Designing a nanobody against MreC

The target is the cell shape-determining protein MreC from an Actinomycetes bacterium: MRENQGLTFAPGIPSVAAEVVAASPGNFEDTIAINRGTKDGVSIGMPVVSGEGVIGRISGVARSRSTIRLITDPDSGIGVRFSLTNTFAVAQGRSGSNLMRVDFVAPDTTVKKGELIVTSGLQNAAYPSGLPVGKVASIDRSVANLDQTIYATPLVDLRRIEFVRVLLWTGTGSAG

Our starting nanobody, numbered sequentially along its chain, is: EVQLVESGGGLVQAGGSLRLSCVASGITSSLKILAWYRQPPGNERDWVATIYGSLTKYADSVKGRFTVSRDNAKNTLYLQMNSLEPEDTATYYCWDKDNKIWGQGTLVTVSS

Modelled complex:
């Protein structure tokens, strides 16, 4: 059930509602197009969410349309933190997968399957802190347990997005 | 494939400094997350530091003494080691997490 009302996890951040008008998940990029552009206050780099959480950032804009690079795109890296430990990490998209690899996790960090990950708000503040991103799907210890590889599933079903909100967030903590 | 070669190891007295280098060659456009590990004599390999872009993390035992950095133009990962202690004696390895490739290691010996 999709709601076109205000967001429960980003109070006080202005946003613009938009409708998906094209999806282009093929090739080497996971992107979608929406029916809002510069005339609506949309700019490159603005975060995009749905009712469940983060889906990506604006990667291209025209006057009346924009493109969103999804969090599963291999060129998408998003700073996150684990909800139980507040440990910072980076969720990285991967080609041909609905999973994100969660990297930059110290090998000795305790991580639980099903644990929520949220935006960290660190590193250029590309996203406001605390936006839901995904849940830990699996934890794999590679190469004689010297490292751990963590995979997370986005909270949003990125194949079935019809409506989104663009957060008017400039990356400096100011609303646009 | 990516290949990693460490250098800069050697014998140093306690309190001294060394800088290790790890030069990456091959298809290096996939290098996003690089790390240093070390293997003390007779022990298992332990994590030391990780770098991802400008972000760094350190094992507690080296915080404040070691600094990891990279030079993307030279495809080189560095580990600056200051205030070395005998317990830092180990073979140091660089690790490419993206391709799961180890270097061959460089030996650091810290004498009392």
């Amino acid at each position: 059930m999709r709601e076109n009302q205000g967001l429960t996890f980003a109070p006080g951040i202005p946003s613009v509602a938009a409708e998906v008008v094209a999806a282009s998940p093929g090739n080497f990029e996971d992107t979608i197009a929406i029916n809002r552009g510069t005339k609506d206050g949309v700019s490159i780099g603005m975060p995009v969410v749905s009712g469940e959480g983060v889906i990506g950032r604006i990667s291209g804009v025209a006057r009346s349309r924009s493109t969103i690079r999804l969090i599963t795109d291999p060129d998408s890296g998003i700073g996150v933190r684990f909800s139980l430990t507040n440990t910072f990490a980076v969720a990285q998209g991967r080609s041909g997968s609905n999973l994100m690899r969660v990297d930059f996790v110290a090998p000795d960090t305790t991580v639980k399957k099903g644990e929520l990950i949220v935006t960290s708000g660190l590193q250029n503040a590309a996203y406001p802190s605390g936006l839901p991103v995904g849940k830990v799907a699996s934890i794999d210890r590679s190469v004689a347990n010297l490292d751990q590889t963590i995979y997370a599933t986005p909270l949003v079903d990125l194949r079935r997005i019809e409506f989104v909100r663009v957060l008017l967030w400039t990356g400096t903590g100011s609303a646009g | 494939e990516v290949q990693l070669v460490e250098s800069g190891g050697g014998l140093v007295q306690a309190g001294g400094s060394l800088r290790l280098s790890c030069v990456a060659s091959g298809i290096t456009s996939s290098l996003k997350i690089l790390a240093w590990y070390r293997q003390p004599p007779g022990n298992e390999r332990d994590w030391v530091a990780t770098i991802y872009g400008s972000l760094t993390k350190y094992a507690d035992s080296v915080k404040g003494r070691f600094t990891v950095s990279r030079d993307n133009a030279k495809n080189t990962l560095y580990l600056q080691m200051n205030s070395l202690e005998p317990e830092d004696t180990a073979t140091y390895y660089c690790w490419d997490k993206d391709n799961k490739i180890w270097g061959q290691g460089t030996l650091v010996t810290v004498s009392s």

Every structure and binding outcome here comes from computation, and none has been measured.

We begin with T56L. Carrying this mutation, the modelled complex appears about as stable as the starting design. The binder's Thr56, in CDR2, only grazes the target's Phe104, and leucine does the same, so the extra hydrophobic surface seems to go unused. A salt bridge appears elsewhere, between binder Lys100 and target Asp147, without evident benefit. The starting design remains the running best.

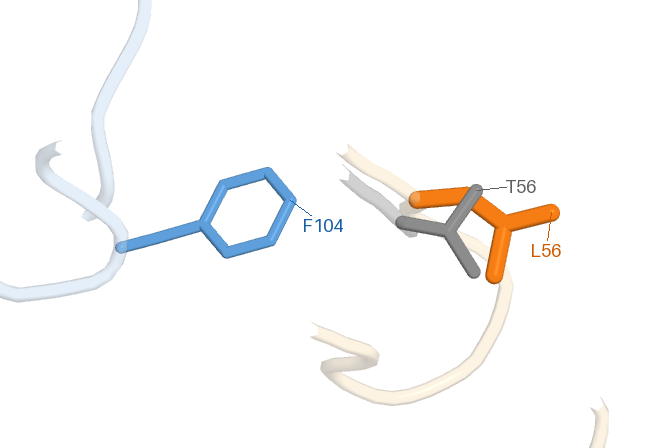
T56L beside target Phe104, with the old side chain in gray, the new one in orange and the target in blue. Here and below, any dashes link polar atoms that lie close in one sampled model; a bond that most other predictions lack is treated as absent in the text.

For binding to the target, Y52Q is predicted to be detrimental. The binder's Tyr52, also in CDR2, rests against target Val90 and Phe104 and hydrogen bonds to Gln92. With glutamine, the nanobody cannot be placed reliably, so we have no new contacts to inspect. Presumably a polar amide is a poor substitute for a broad ring on this hydrophobic patch. We keep tyrosine.

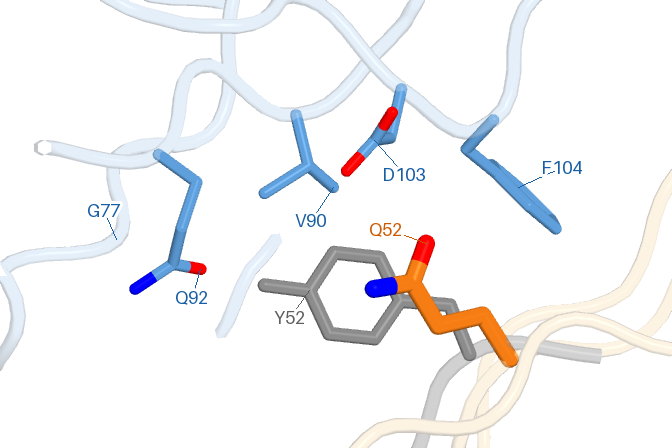
Y52Q with target residues including Val90, Gln92 and Phe104.

Looking at D98E, in CDR3, the computed verdict is favorable. The binder's Asp98 forms a salt bridge with target Arg101, and glutamate keeps it, perhaps at a more comfortable reach thanks to its extra methylene. Binder Lys100 also gains a salt bridge to target Asp147, although that same contact came with T56L and brought no improvement there. We carry D98E forward as the running best.

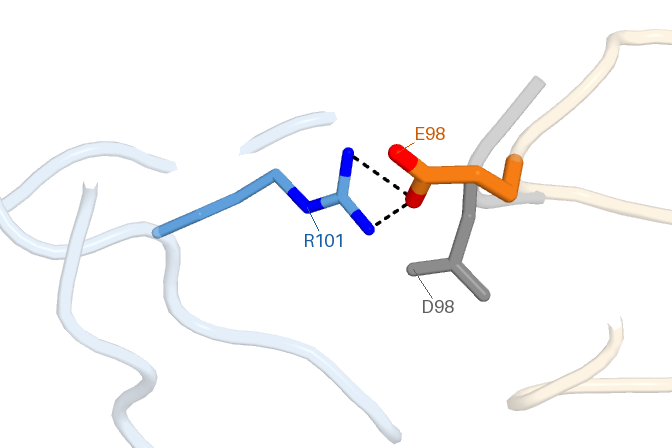
D98E beside target Arg101.

Under K32N, the predicted affinity moves downward. The binder's Lys32, in CDR1, makes only glancing contact with target Gln92, and the asparagine variant gives no trustworthy bound arrangement. So slight a contact does not explain the loss. Lysine stays.

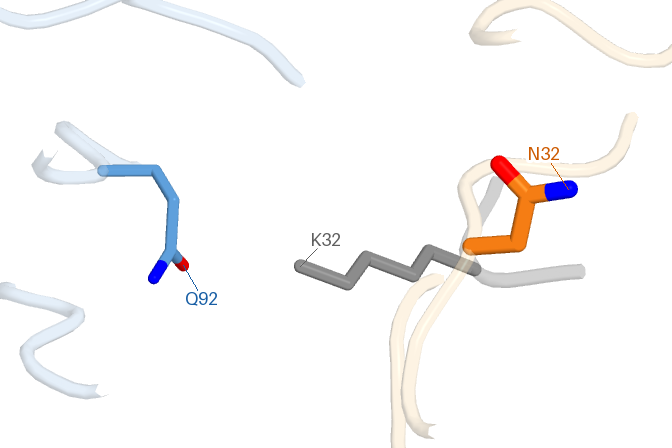
K32N beside target Gln92.

As long as L55G is included, the binder is expected to fall far short of the running best. Its Leu55, in CDR2, lies against the target's Phe88 and Phe104, a natural match of a hydrocarbon side chain with aromatic rings. With glycine, the binding mode becomes uncertain. Removing the side chain probably gives up that packing and may also loosen the loop, so we keep leucine.

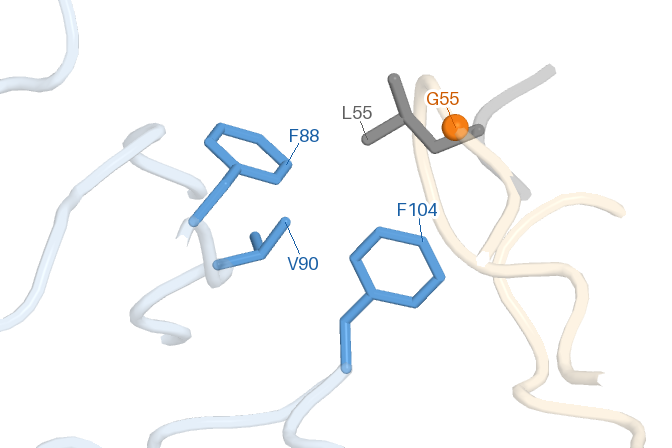
L55G laid onto the earlier design's pose, with target Phe88, Val90 and Phe104.

What L55I produces is much weaker predicted binding. Where leucine meets target Phe88 and Phe104, isoleucine leaves us without a dependable picture of the complex. The two are equal in size and similarly hydrophobic, but isoleucine branches at the beta carbon, right beside the backbone. That suggests the position is sensitive to shape. Again leucine stays.

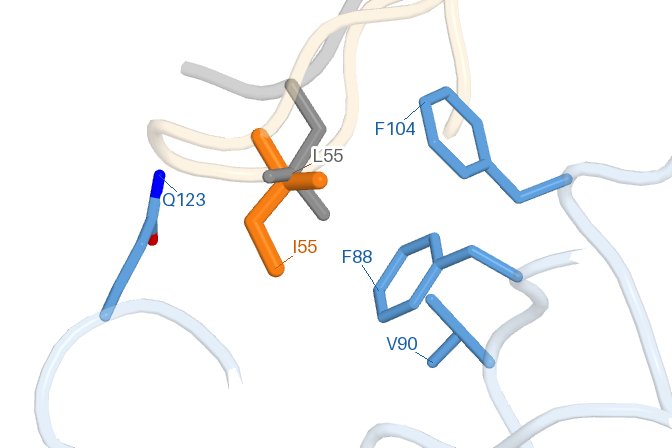
L55I among target Phe88, Val90, Phe104 and Gln123.

Carrying I33Q, the modelled complex appears far more stable than the running best. The binder's Ile33, in CDR1, presses a nonpolar side chain against the target's charged Asp103. Glutamine instead makes a hydrogen bond to the backbone of target Phe104, so a polar group seems better suited to this spot.

Two other contacts appear with it: the binder's framework Tyr37 settles against target Pro107, and binder Tyr52 hydrogen bonds to target Asp103. Part of the gain may therefore come from a better seating of the whole interface. The running best now carries D98E+I33Q.

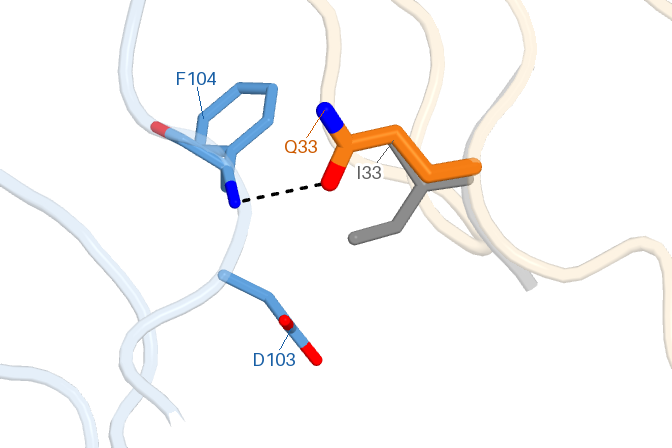
I33Q beside target Asp103 and Phe104.

For binding to the target, L55M is predicted to be neutral. In the running best, the binder's Leu55 touches target Phe104 and Gln123, whereas methionine touches Phe88 and Phe104. Flexible, hydrophobic and unbranched, methionine plausibly fills the space about as well as leucine. With no clear gain, we leave the running best as it is.

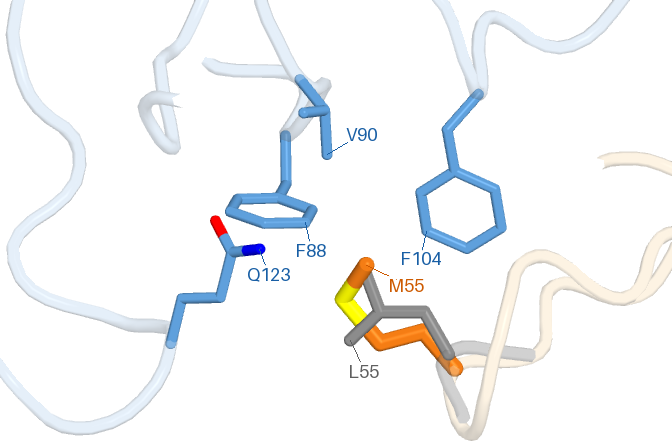
L55M among target Phe88, Val90, Phe104 and Gln123.

With L55I included, this time on top of D98E+I33Q, the binder is expected to underperform the running best by a wide margin. Isoleucine trades leucine's contact with target Gln123 for Phe88 and keeps Phe104, just as methionine does, so its immediate partners do not explain the drop.

Further away, however, binder Tyr37 leaves target Pro107, binder Tyr52 loses its hydrogen bond to target Asp103, and binder Trp95 parts from target Val143. One reading is that accommodating the beta branch shifts the nanobody on its target. We set this variant aside.

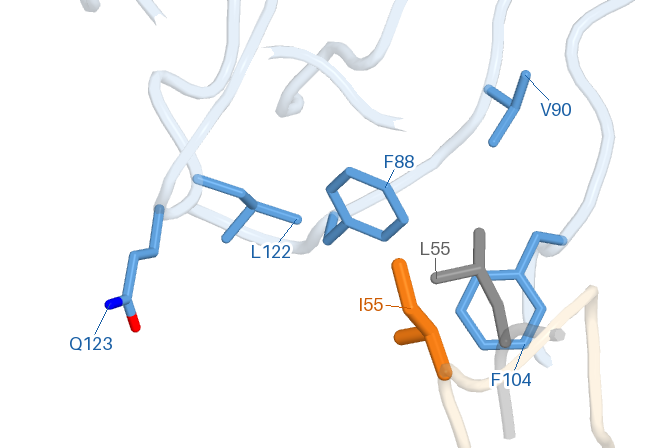
L55I with target Phe88, Val90, Phe104, Leu122 and Gln123.

What Y52M produces is weaker computed binding. At this stage the binder's Tyr52 lies against target Val90, Asp103 and Phe104, and hydrogen bonds to Asp103. Methionine reaches the same residues but loses the hydrogen bond. Hydrophobic contact alone seems insufficient, though we cannot separate the value of tyrosine's hydroxyl from that of its flat ring. Tyrosine stays.

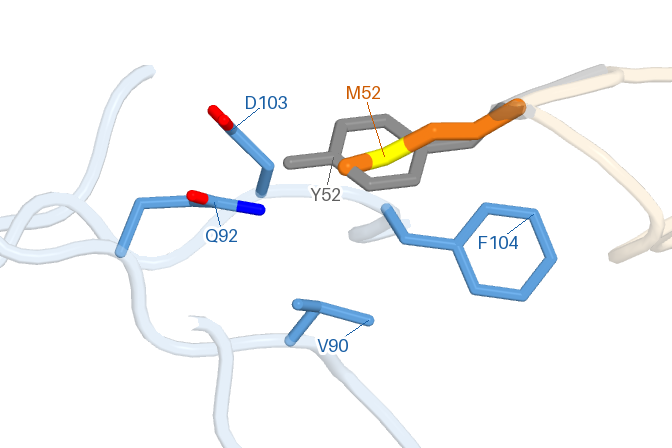
Y52M among target Val90, Gln92, Asp103 and Phe104.

Looking at E98Y, the predicted verdict is neutral. The binder gives up the salt bridge from Glu98 to target Arg101, while the new tyrosine leans on Arg101 and Asp103 and hydrogen bonds to the latter. Binder Tyr37 also loses touch with target Pro107. Gains and losses seem to cancel, which suggests that a negative charge is dispensable here if other contacts replace it. We continue with glutamate.

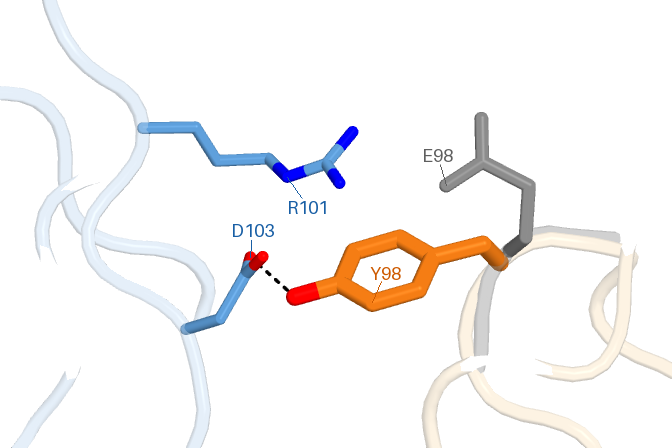
E98Y beside target Arg101 and Asp103.

Under K57F, the predicted affinity falls steeply. The binder's Lys57, in CDR2, does two jobs: it hydrogen bonds to the target backbone at Phe88 and Phe104, and it lies along Phe104. The phenylalanine variant finds no convincing position on the target. A ring might look attractive among aromatic neighbors, but it cannot donate the hydrogen bonds that lysine's amino group can, which is a likely reason for the loss. We keep lysine.

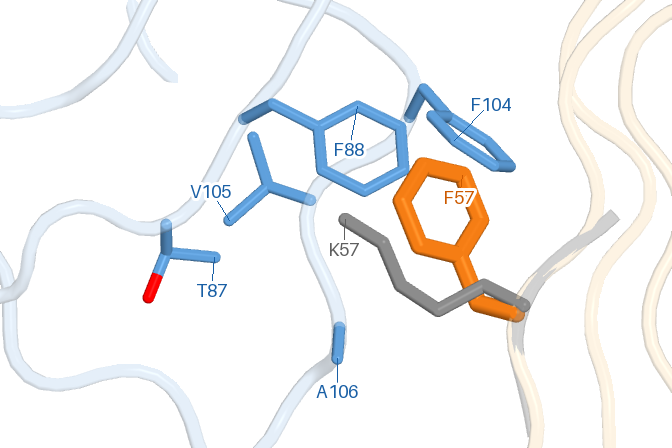
K57F laid onto the earlier design's pose, with target residues including Thr87, Phe88 and Phe104.

As long as K57V is included, the binder is expected to trail far behind the running best. Once more the bound arrangement is too uncertain to read. Valine is much smaller than phenylalanine, so excess bulk is unlikely to explain both results. What both side chains lack is lysine's long reach and charged tip, directed at the backbone of target Phe88 and Phe104. Lysine remains.

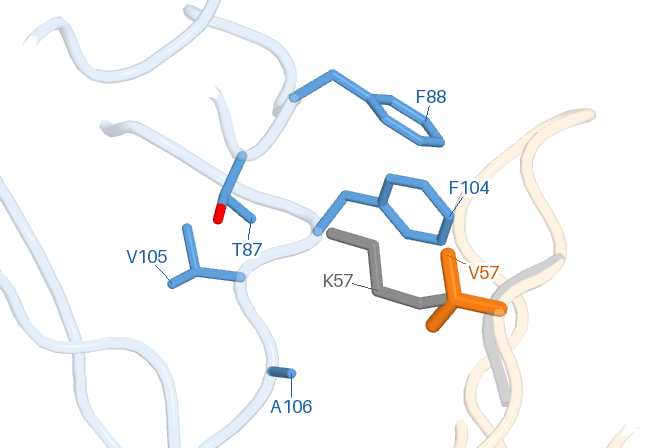
K57V laid onto the earlier design's pose, with target residues including Phe88, Phe104 and Val105.

What Y52N produces is far weaker predicted binding. Asparagine retains contact with target Phe104 but gives up tyrosine's packing against Val90 and Asp103, along with the hydrogen bond to Asp103. In CDR3, binder Lys97 also loses a hydrogen bond to target Thr149. Taken with glutamine and methionine, this suggests that position 52 needs both a broad surface and a far-reaching polar tip. We stay with tyrosine.

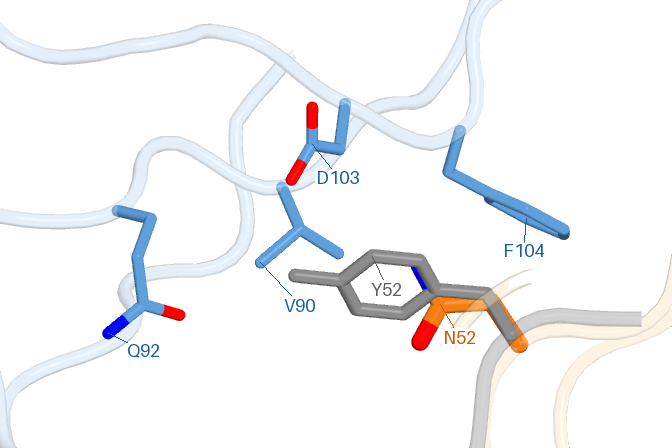
Y52N among target Val90, Gln92, Asp103 and Phe104.

Carrying K100R, the modelled complex appears about as stable as the running best. The binder's Lys100, in CDR3, now just brushes target Ser142 and Val143. Arginine forms a salt bridge with target Asp140 and a hydrogen bond to Ser142. Those additions bring no clear benefit, perhaps because they do little more than replace interactions with water. We do not take the mutation forward.

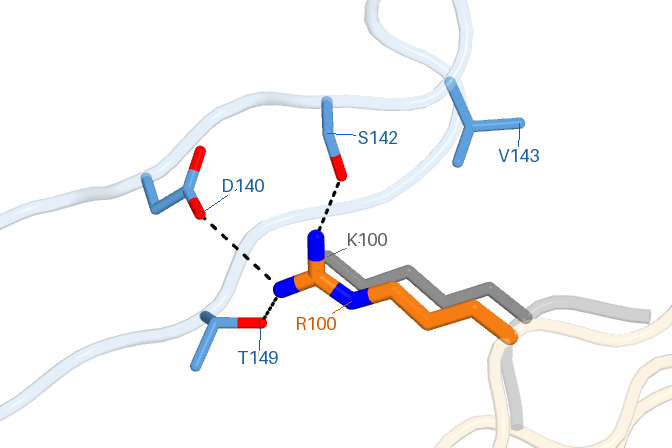
K100R with target Asp140, Ser142, Val143 and Thr149.

Under Q33T, the computed affinity moves downward. The binder's Gln33 hydrogen bonds to the backbone of target Phe104, while threonine makes no lasting contact with the target. The contact between binder Tyr37 and target Pro107 goes too. Threonine is polar but probably too short, and isoleucine has no side-chain hydrogen bond to offer, so this position seems to need length and polarity together. Glutamine stays.

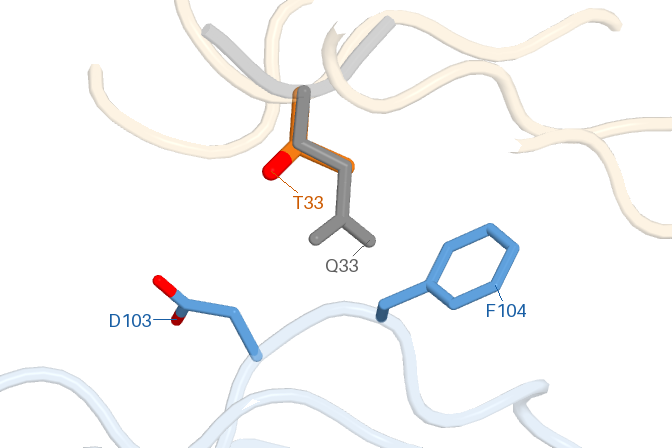
Q33T beside target Asp103 and Phe104.

With L55P included, the binder is expected to do far worse than the running best. Leucine sits against target Phe104 and Gln123, whereas the proline variant has no well-defined placement. Proline is shorter and constrains the backbone, so it may both lose the packing and distort CDR2. We keep leucine.

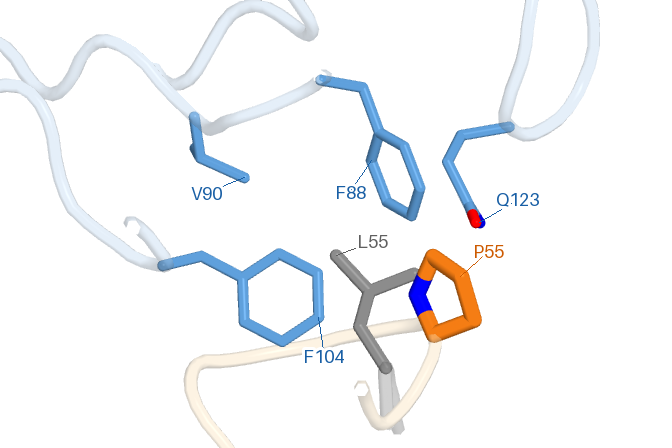
L55P laid onto the earlier design's pose, with target Phe88, Val90, Phe104 and Gln123.

The best design overall is therefore I33Q+D98E. It is predicted to bind far better than the starting nanobody, with moderate confidence in the modelled interface.

Its sequence is: EVQLVESGGGLVQAGGSLRLSCVASGITSSLKQLAWYRQPPGNERDWVATIYGSLTKYADSVKGRFTVSRDNAKNTLYLQMNSLEPEDTATYYCWDKENKIWGQGTLVTVSS

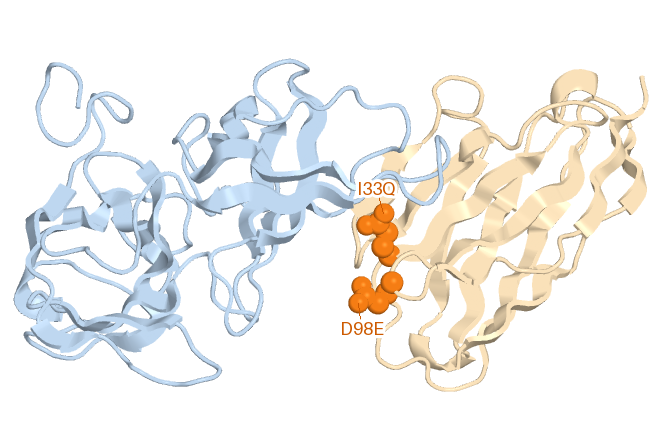
The whole final complex, with the target in pale blue, the binder in pale orange and the side chains of I33Q+D98E as orange spheres.

So what does this target want from a binder? The predictions favor surrounding its Phe104 with hydrophobic contact while offering hydrogen bonds to the backbone there. On the binder, that means a long polar glutamine at 33, a tyrosine at 52 to cover target Val90 and Phe104 and reach Asp103, a leucine or methionine at 55, and a lysine at 57. Opposite target Arg101, they favor glutamate over aspartate at 98, with tyrosine doing about as well as glutamate.

The rest of the modelled interface includes positions that these variants leave untested. Binder Thr50 also meets target Phe104, the framework residues Tyr37, Arg45 and Trp102 gather around target Leu146, and binder Trp47 covers target Ala106 and Pro107. In CDR3, Trp95 lies against target Val143 and Asp147, and Lys97 pairs with that aspartate.

The predictions argue against glycine, proline or beta-branched isoleucine at binder position 55, hydrophobic replacements at 57, smaller side chains at 52, isoleucine or threonine at 33, and asparagine in place of Lys32. They are indifferent to leucine at 56 and arginine at 100. Above all, they favor side chains with the shape and reach to satisfy both the ring and the backbone of the target's Phe104.